The target was an MBL fold metallo-hydrolase from an unclassified Bacillus.

Target sequence: MIEQLSLGFSNAFLLRGDKTIIVDTGRPGNETRILQALEQRNISPADVSLILLTHGHFDHFGSARALKQKLNVPVAIHHLDHVALQNGKDPALHPTRFTGKLLKLFLHGKTESFEPDIIIRSEFNLEDYGVSGRVIHTPGHTPGSLSIMLANHDVIIGDLLMGGHLGGILSSHIPNIHYFAEDIEQVHNSIHKVIGYQPNRVFVGHGGPLRAVDIKHAFHIPVDKVKL

Starting nanobody (VHH), numbered sequentially along the chain: DVQLVESGGGVVQPGGSLRLSCVASGYISNIHVMGWYRQAPGKEREKVAHIIVNGKTIYADSAKGRFTISRDESKNTVYLQMNSLRPEDTAAYYCRALDASGEGEYWGQGTLVTVSS

Backbone model:
């Protein structure tokens, strides 16, 4: 089961199964809100098995070090985004449009560096951490961007897409290309990969959730030609 | 480059207890998950219990309340204490280890547990 936690401009998630997995951690200082969300749900530190980062951007890994220490849990990230944690900041941001160029002027965050405990190189099975699902590589926003496919076909795709504009404040349910992507062609390839899993609900790092039908429409992905 | 050796299997009466041991050797510094699977004749292998690097434990429903997994870090050993054993617990029990990346997966050769009167 996915529970979305809105942290302002970005989202984190709780994956609830035999254990709880935290997906993304917001900006520095967001650990307080995430810890409060755990407490409100009667989720003890012993019930949290993993912090899983969808990618190496400041507004998603910013509270991971603090949560790792307070919860005594491992942190996982894809090896291609490992350097962002070591540097404690975003790599060079690549705007996809003019709004991204403007936002880049204001995006200049840094946090304490740390080492992840799990460096994912391929698919990663969440069963060993108490959740029925797996992690797949969906690059484009960053080289190491990951998506999470749950057994019920709910998915988290991080920042592969965003919902609406301005962190989801405007039209949060409408699929949108993120303001930043390192390789837009890979973003499109990764979107096709995600849709090929026939997702139920699509959760994103900003705004959402999204419907698969809206994503197919926005990106001209063919539906079955048998008049659906 | 990781080897796992199980021990402690045997024949026991219903309601009895056994303690399985799994000793890890070789290149073990990067092992993040250790635990137990079992396979009964004619059935698929199934999870029993495992322990992750931070000491947190996960049990299959069939094991909850009867089996206890624990770790002795000084000996690189994981134990499975099996109490209140039933005939349906009869299986080959395999130790499994997984490295931090999730790509390095290691299995022992297994130890046989037979529960019969």

Every structure and outcome described here was computed, and none was measured.

Round 1. Predicted binding of the target after H32S, Y59N and E103Y deteriorated sharply. In the starting binder, His32 in CDR1 had rested against target Asp117, Glu103 in CDR3 had hydrogen-bonded to target Ser122, and Tyr59 in CDR2 had made no lasting contact. The variant could not be placed reliably on the target. Disturbing the CDR1 and CDR3 contacts was a plausible cause, but no replacement could be singled out. The starting design remained the incumbent, the best so far.

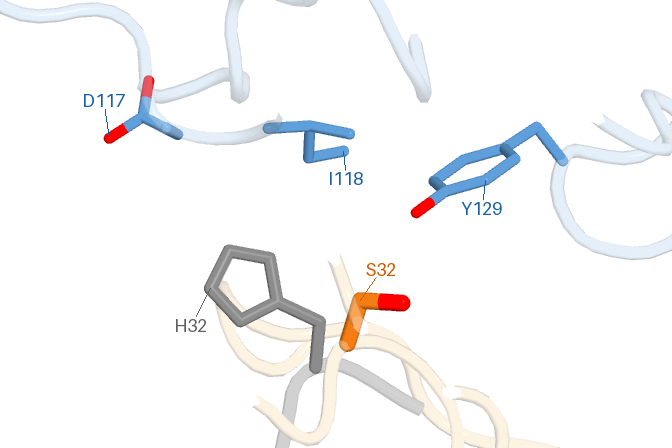
H32S beside target Asp117, Ile118 and Tyr129, with the old side chain gray, the new one orange and target residues blue. These views use one predicted model apiece and draw its polar contacts as dashes; the discussion ignores those that don't recur across predictions.

Round 2. Note on H32P, I52V and G104N: weakened the predicted affinity for the target. Besides altering the binder's contact with target Asp117, this set shortened Ile52 in CDR2, which had lain against target Ser49 and Tyr129, and gave a side chain to Gly104 in CDR3, which had no stable partner. No dependable complex emerged. Valine may have filled the space less well, or CDR3 may have needed glycine's flexibility. The incumbent was kept.

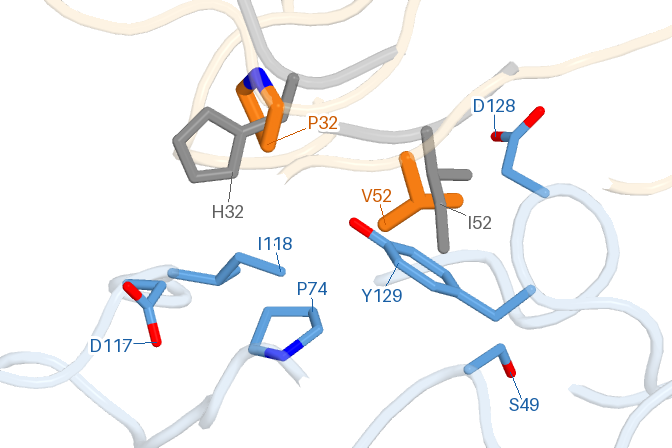
I52V and H32P with target Ser49, Pro74, Asp117, Ile118 and Tyr129.

Round 3. Entry for the K56Y, R96N and A100M variant. Predicted verdict: severely impaired binder. Lys56 in CDR2 had hydrogen-bonded to the backbone of target Pro45, Val48 and Leu71. In CDR3, Arg96 had formed a salt bridge with target Asp128, while Ala100 had only grazed the surface. The new binding mode was uncertain, but the set removed positive charges well suited to backbone carbonyls and a carboxylate, a likely cost. All three replacements were dropped.

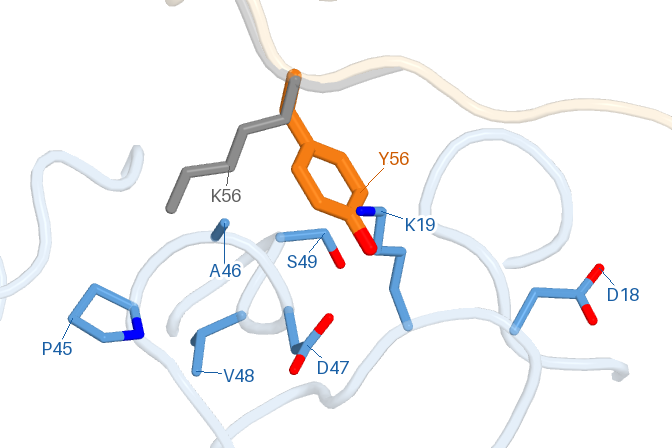
K56Y laid onto the earlier design's pose, near target Lys19, Pro45, Ala46 and Val48.

Round 4. Modelled binding after H32P, I58F and A100N improved. Binder Pro32 lay against target Ile118, whereas histidine had met Asp117. Phe58 in CDR2 kept isoleucine's partners, target Lys19 and Tyr129, and offered them a broader, aromatic face. Binder Asn100 made a backbone-to-backbone hydrogen bond with Ile119 in a target strand. Elsewhere, binder Asn30 gained a hydrogen bond to the backbone of target Asp117, and framework Lys47 lost its bond to the backbone of target Glu127. The credit could not be divided, and all three replacements entered the new incumbent.

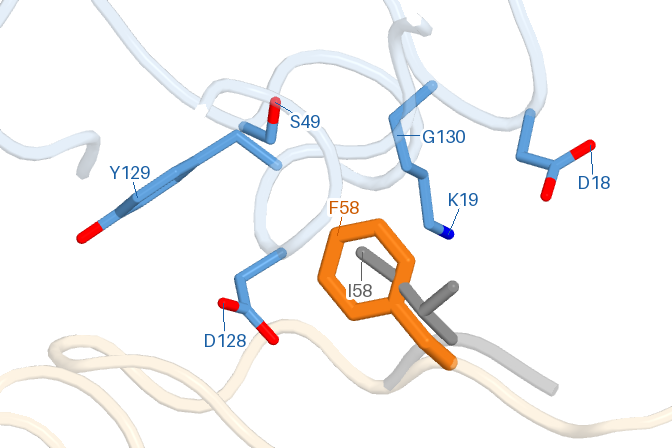
I58F among target Lys19, Ser49, Tyr129 and Gly130.

Round 5. Note on V33A: lowered the expected affinity. Val33 in CDR1 had nestled against target Asp128 and Tyr129, and alanine kept no consistent contact there. The backbone bond between binder Asn100 and target Ile119 also disappeared. Valine's branched side chain probably supplied the bulk needed to reach this target loop, and it was retained.

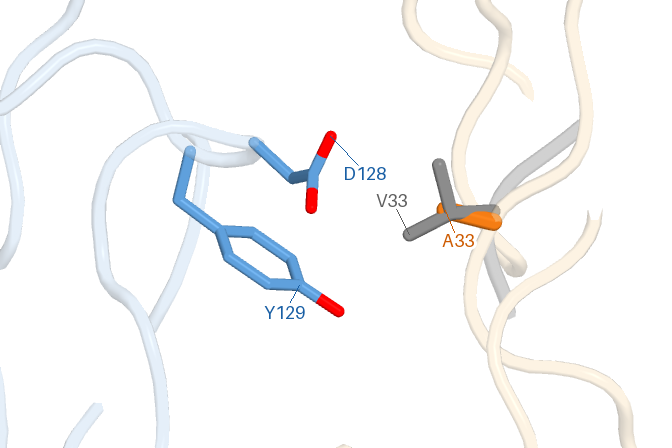
V33A next to target Asp128 and Tyr129.

Round 6. Entry for the S101N variant. Computed verdict: roughly equivalent binder. Asparagine at this CDR3 position leaned on target Arg121, as serine had. Binder Asn100 again lost its backbone bond to target Ile119, this time at no clear cost, which suggested that the missing valine contact had mattered more in the previous round. The incumbent stood.

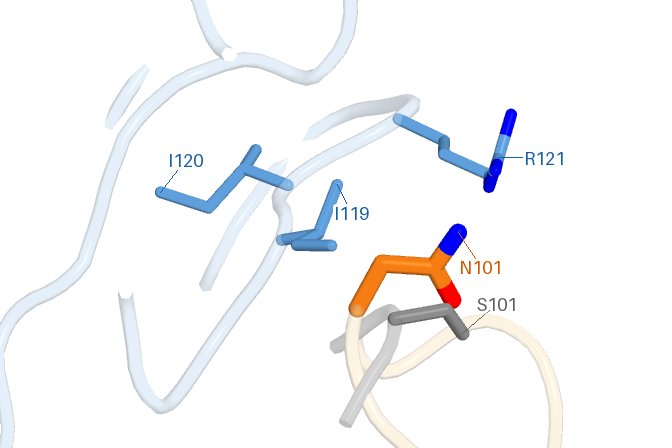
S101N with target Ile119, Ile120 and Arg121.

Round 7. After H50N, I52A and V53W, predicted binding deteriorated greatly. All three positions lay in CDR2. His50 had touched target Asp128 and hydrogen-bonded to its backbone, Ile52 had covered target Ser49 and Tyr129, and Val53 had met target Pro74. The variant found no convincing position on the target. Shrinking two side chains while greatly enlarging a third may have spoiled a close fit, and the set was discarded.

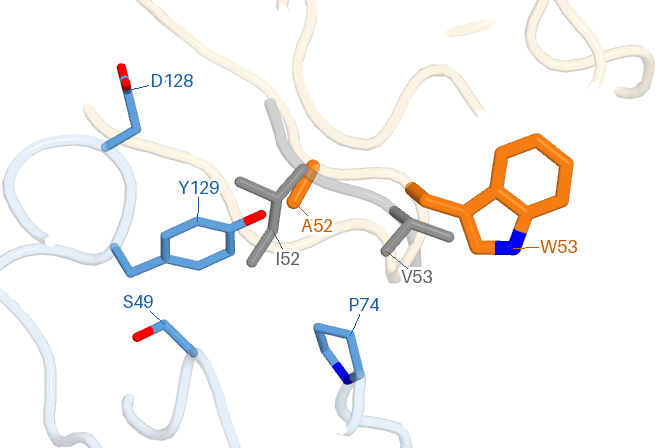
V53W and I52A laid onto the earlier design's pose, with target Ser49, Pro74, Asp128 and Tyr129.

Round 8. Note on F58M: left the modelled affinity about as it was. The binder's methionine still lay along target Lys19 but touched Gly130 in place of Tyr129. This site appeared to accept a flexible hydrophobic chain about as readily as a ring, so aromaticity was probably not essential. Phe58 stayed in the incumbent.

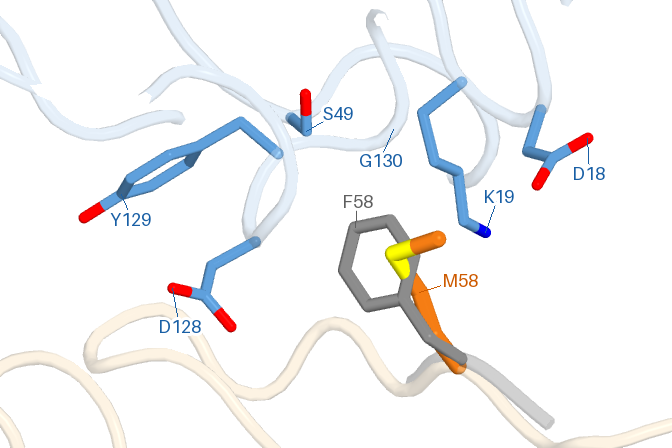
F58M near target Lys19, Tyr129 and Gly130.

Round 9. Entry for the T57W, G102P and E103R variant. Predicted verdict: much poorer binder. In CDR2, Trp57 only brushed target Lys19, as threonine had. In CDR3, Gly102 had skimmed target Glu123 and Phe124, whereas proline settled against Ser122. Binder Arg103 lost glutamate's hydrogen bond and close contact with that serine, and binder Asn100 gave up its bond to target Ile119 while meeting Phe124. A stiffer backbone and a reversed charge near target Arg121 could each have unsettled CDR3. Nothing was carried forward.

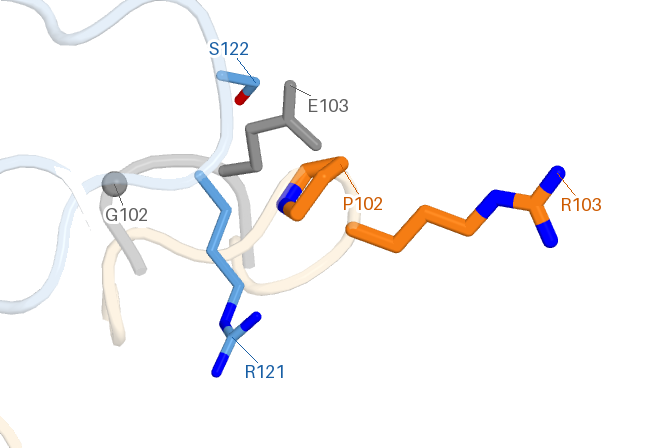
G102P and E103R by target Arg121 and Ser122, with the old binder laid onto the new pose.

Round 10. Computed binding after K56R remained comparable. The binder's arginine preserved lysine's hydrogen bonds to the backbone of target Pro45, Val48 and Leu71, added bonds to the backbone of Ala46 and Asn72, and reached Lys19. Binder Glu103 also gained a bond to the backbone of target Ser122. The richer network brought no clear benefit, perhaps because polar groups must shed water to bond with each other. Lys56 was kept.

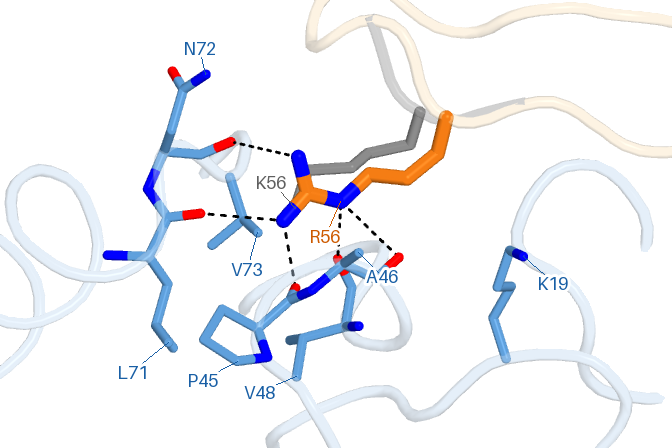
K56R among target Lys19, Pro45, Ala46, Val48, Leu71 and Asn72.

Round 11. Note on I52F: weakened the predicted affinity drastically. Binder Ile52 had fitted against target Ser49 and Tyr129, and with phenylalanine no trustworthy arrangement of the two proteins was found. Both side chains are hydrophobic, so this lone replacement pointed to size or shape: the rigid ring probably did not fit. The incumbent was unchanged.

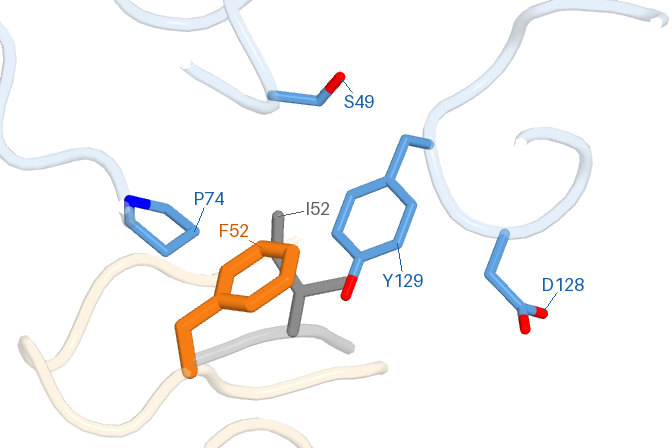
I52F with target Ser49, Pro74, Asp128 and Tyr129.

Round 12. Entry for the S101T variant. Modelled verdict: greatly improved binder. Threonine sat against target Arg121 just as serine had, so the contacts did not explain the gain. Its branched side chain might have made that fit snugger or steadied CDR3 in a way that neither serine nor asparagine could. The variant became the incumbent.

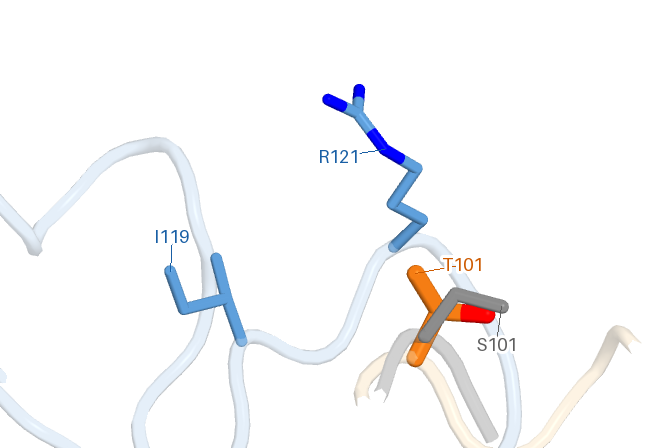
S101T beside target Ile119 and Arg121.

Round 13. Predicted binding of the target after N54G improved. This CDR2 position lost its side-chain contact with target Asn72 but still hydrogen-bonded to it through the binder's backbone. Nearby, the backbone of binder Thr57 gained a hydrogen bond to target Lys19. Glycine allows backbone angles that other residues disfavor, and it may have let the loop settle more comfortably. Gly54 was carried into the new incumbent.

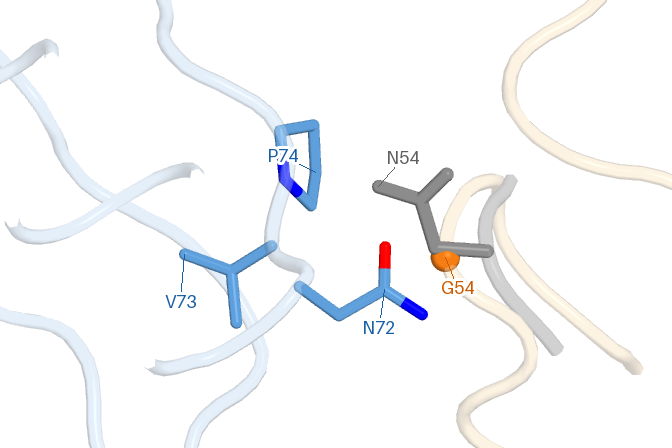
N54G alongside target Asn72, Val73 and Pro74.

Round 14. Note on V53L, K56T and E103D: left the expected affinity essentially unchanged. Binder Leu53 met target Asp117, whereas valine had met Pro74. Binder Thr56 kept only the bond to target Val48 from lysine's backbone network, but rested against Lys19 and Ser49. Binder Asp103 still bonded to target Ser122, though no longer to its backbone. Elsewhere in the binder, Ile52 exchanged target Ser49 for Pro74, Phe58 reached target Gly130, and Asn30 lost its bond to target Asp117. Gains may have offset losses, and a positive charge at position 56 seemed dispensable in this combination. The incumbent held.

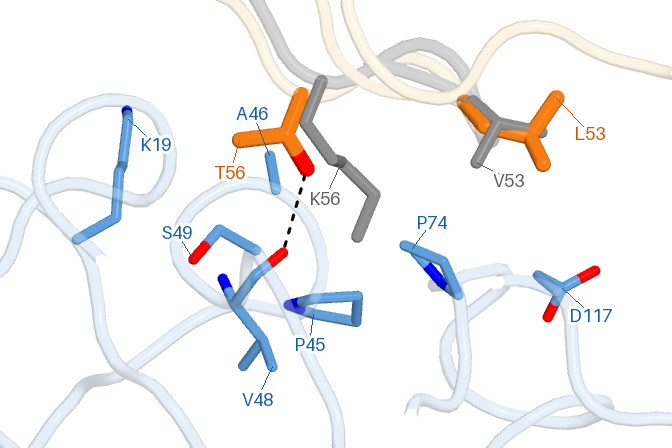
K56T and V53L with target Lys19, Val48, Ser49, Pro74 and Asp117.

Round 15. Entry for the G54I, K56H and R96Q variant. Computed verdict: heavily impaired binder. The replaced residues had engaged target Asn72, the target backbone at Pro45, Val48 and Leu71, and target Asp128, respectively. The variant's placement was too uncertain to read new contacts. As in round 3, losing the binder's Arg96 salt bridge was a suspect, but both rounds also put a ring at position 56, and this one removed a favorable glycine. The set was not adopted.

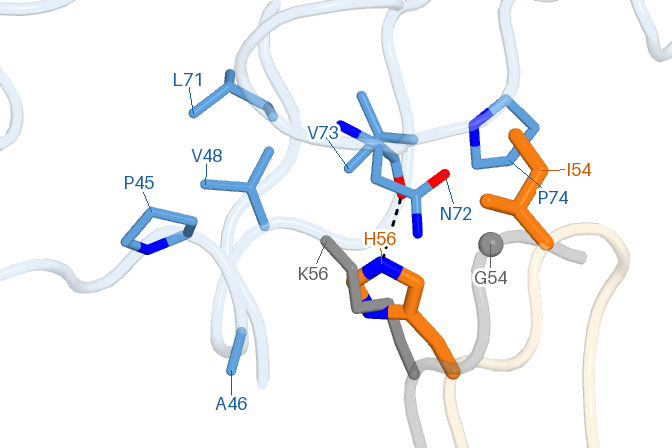
K56H and G54I near target Pro45, Val48, Leu71, Asn72 and Pro74.

Round 16. Modelled binding after I52D deteriorated steeply. Where isoleucine had pressed against target Ser49 and Tyr129, aspartate yielded no well-defined complex. A carboxylate there would probably be costly to bury and might be repelled by nearby target Asp128. Taken with I52F, this suggested that the position needed both nonpolar character and a particular shape. The incumbent kept Ile52.

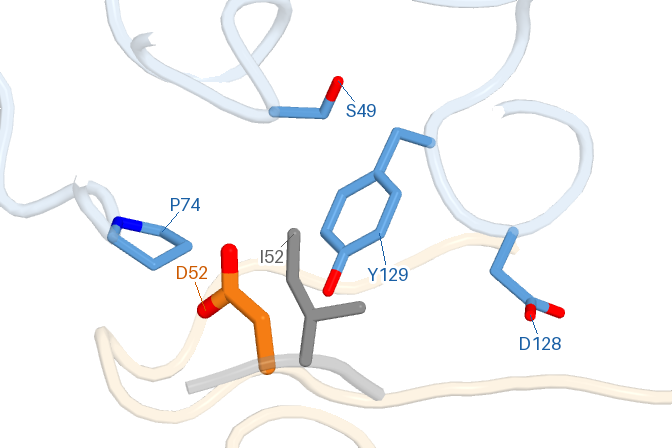
I52D beside target Ser49, Pro74, Asp128 and Tyr129.

Round 17. Note on N30A, N100L and E103D: reduced the predicted affinity. Ala30 in CDR1 lost asparagine's hydrogen bond to the backbone of target Asp117. The shorter binder Asp103 bonded to target Ser122 but no longer to its backbone. Binder Leu100 kept the backbone bond with target Ile119 and also lay against that residue, while binder Ile52 gained contact with target Pro74. The missing hydrogen bonds might have contributed, but round 14 had lost the same ones without clear harm, so the cause stayed unresolved. The incumbent was retained.

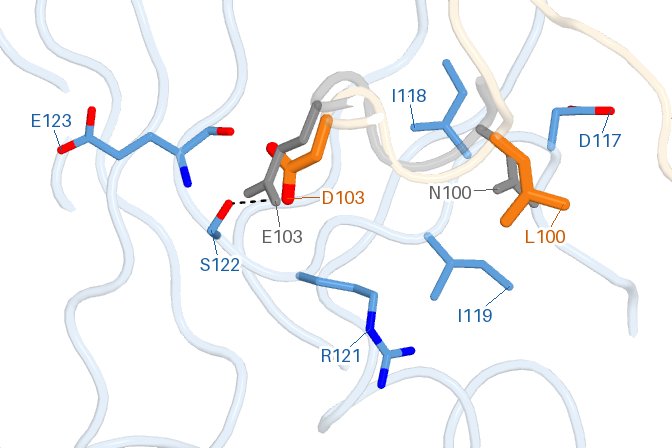
E103D and N100L with target Asp117, Ile119, Arg121 and Ser122.

The best design overall was the incumbent from round 13. It carried H32P, N54G, I58F, A100N and S101T, had a confidently modelled interface, and was predicted to bind far better than the starting nanobody.

Final sequence: DVQLVESGGGVVQPGGSLRLSCVASGYISNIPVMGWYRQAPGKEREKVAHIIVGGKTFYADSAKGRFTISRDESKNTVYLQMNSLRPEDTAAYYCRALDNTGEGEYWGQGTLVTVSS

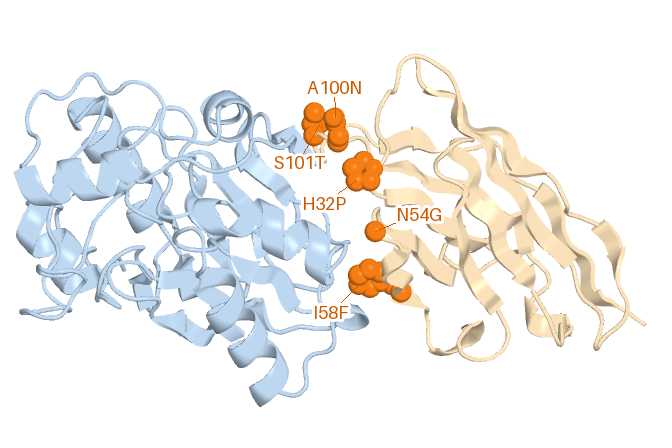
The whole final complex, with the target pale blue, the binder pale orange and side chains that differ from the start shown as orange spheres.

The predictions favored a binder that fitted closely around the target loop bearing Asp128 and Tyr129. On the binder, that meant enough nonpolar bulk at Val33, a branched aliphatic side chain at Ile52, and a sizeable hydrophobic residue at 58, where phenylalanine and methionine were comparable. Target Asp128 was also held by a backbone hydrogen bond from His50, a salt bridge from Arg96 and contact with Leu98, although none of these was tested alone. The clearest individual preferences beyond this patch were threonine at 101, against target Arg121, and glycine at 54, beside target Asn72.

The favored design also hydrogen-bonded to exposed target backbone through Asn30, Lys56, Asn100 and Glu103, with arginine an equivalent choice at 56, and set the compact Pro32 and Val53 against target Ile118 and Pro74. The predictions argued against phenylalanine or aspartate at 52 and against trimming Val33 to alanine. Less certainly, because the replacements came in groups, they disfavored removing Arg96, placing a ring at 56, or putting proline and arginine at 102 and 103. Extra contacts did not by themselves raise predicted affinity, and side chains that matched the available space appeared to count for more.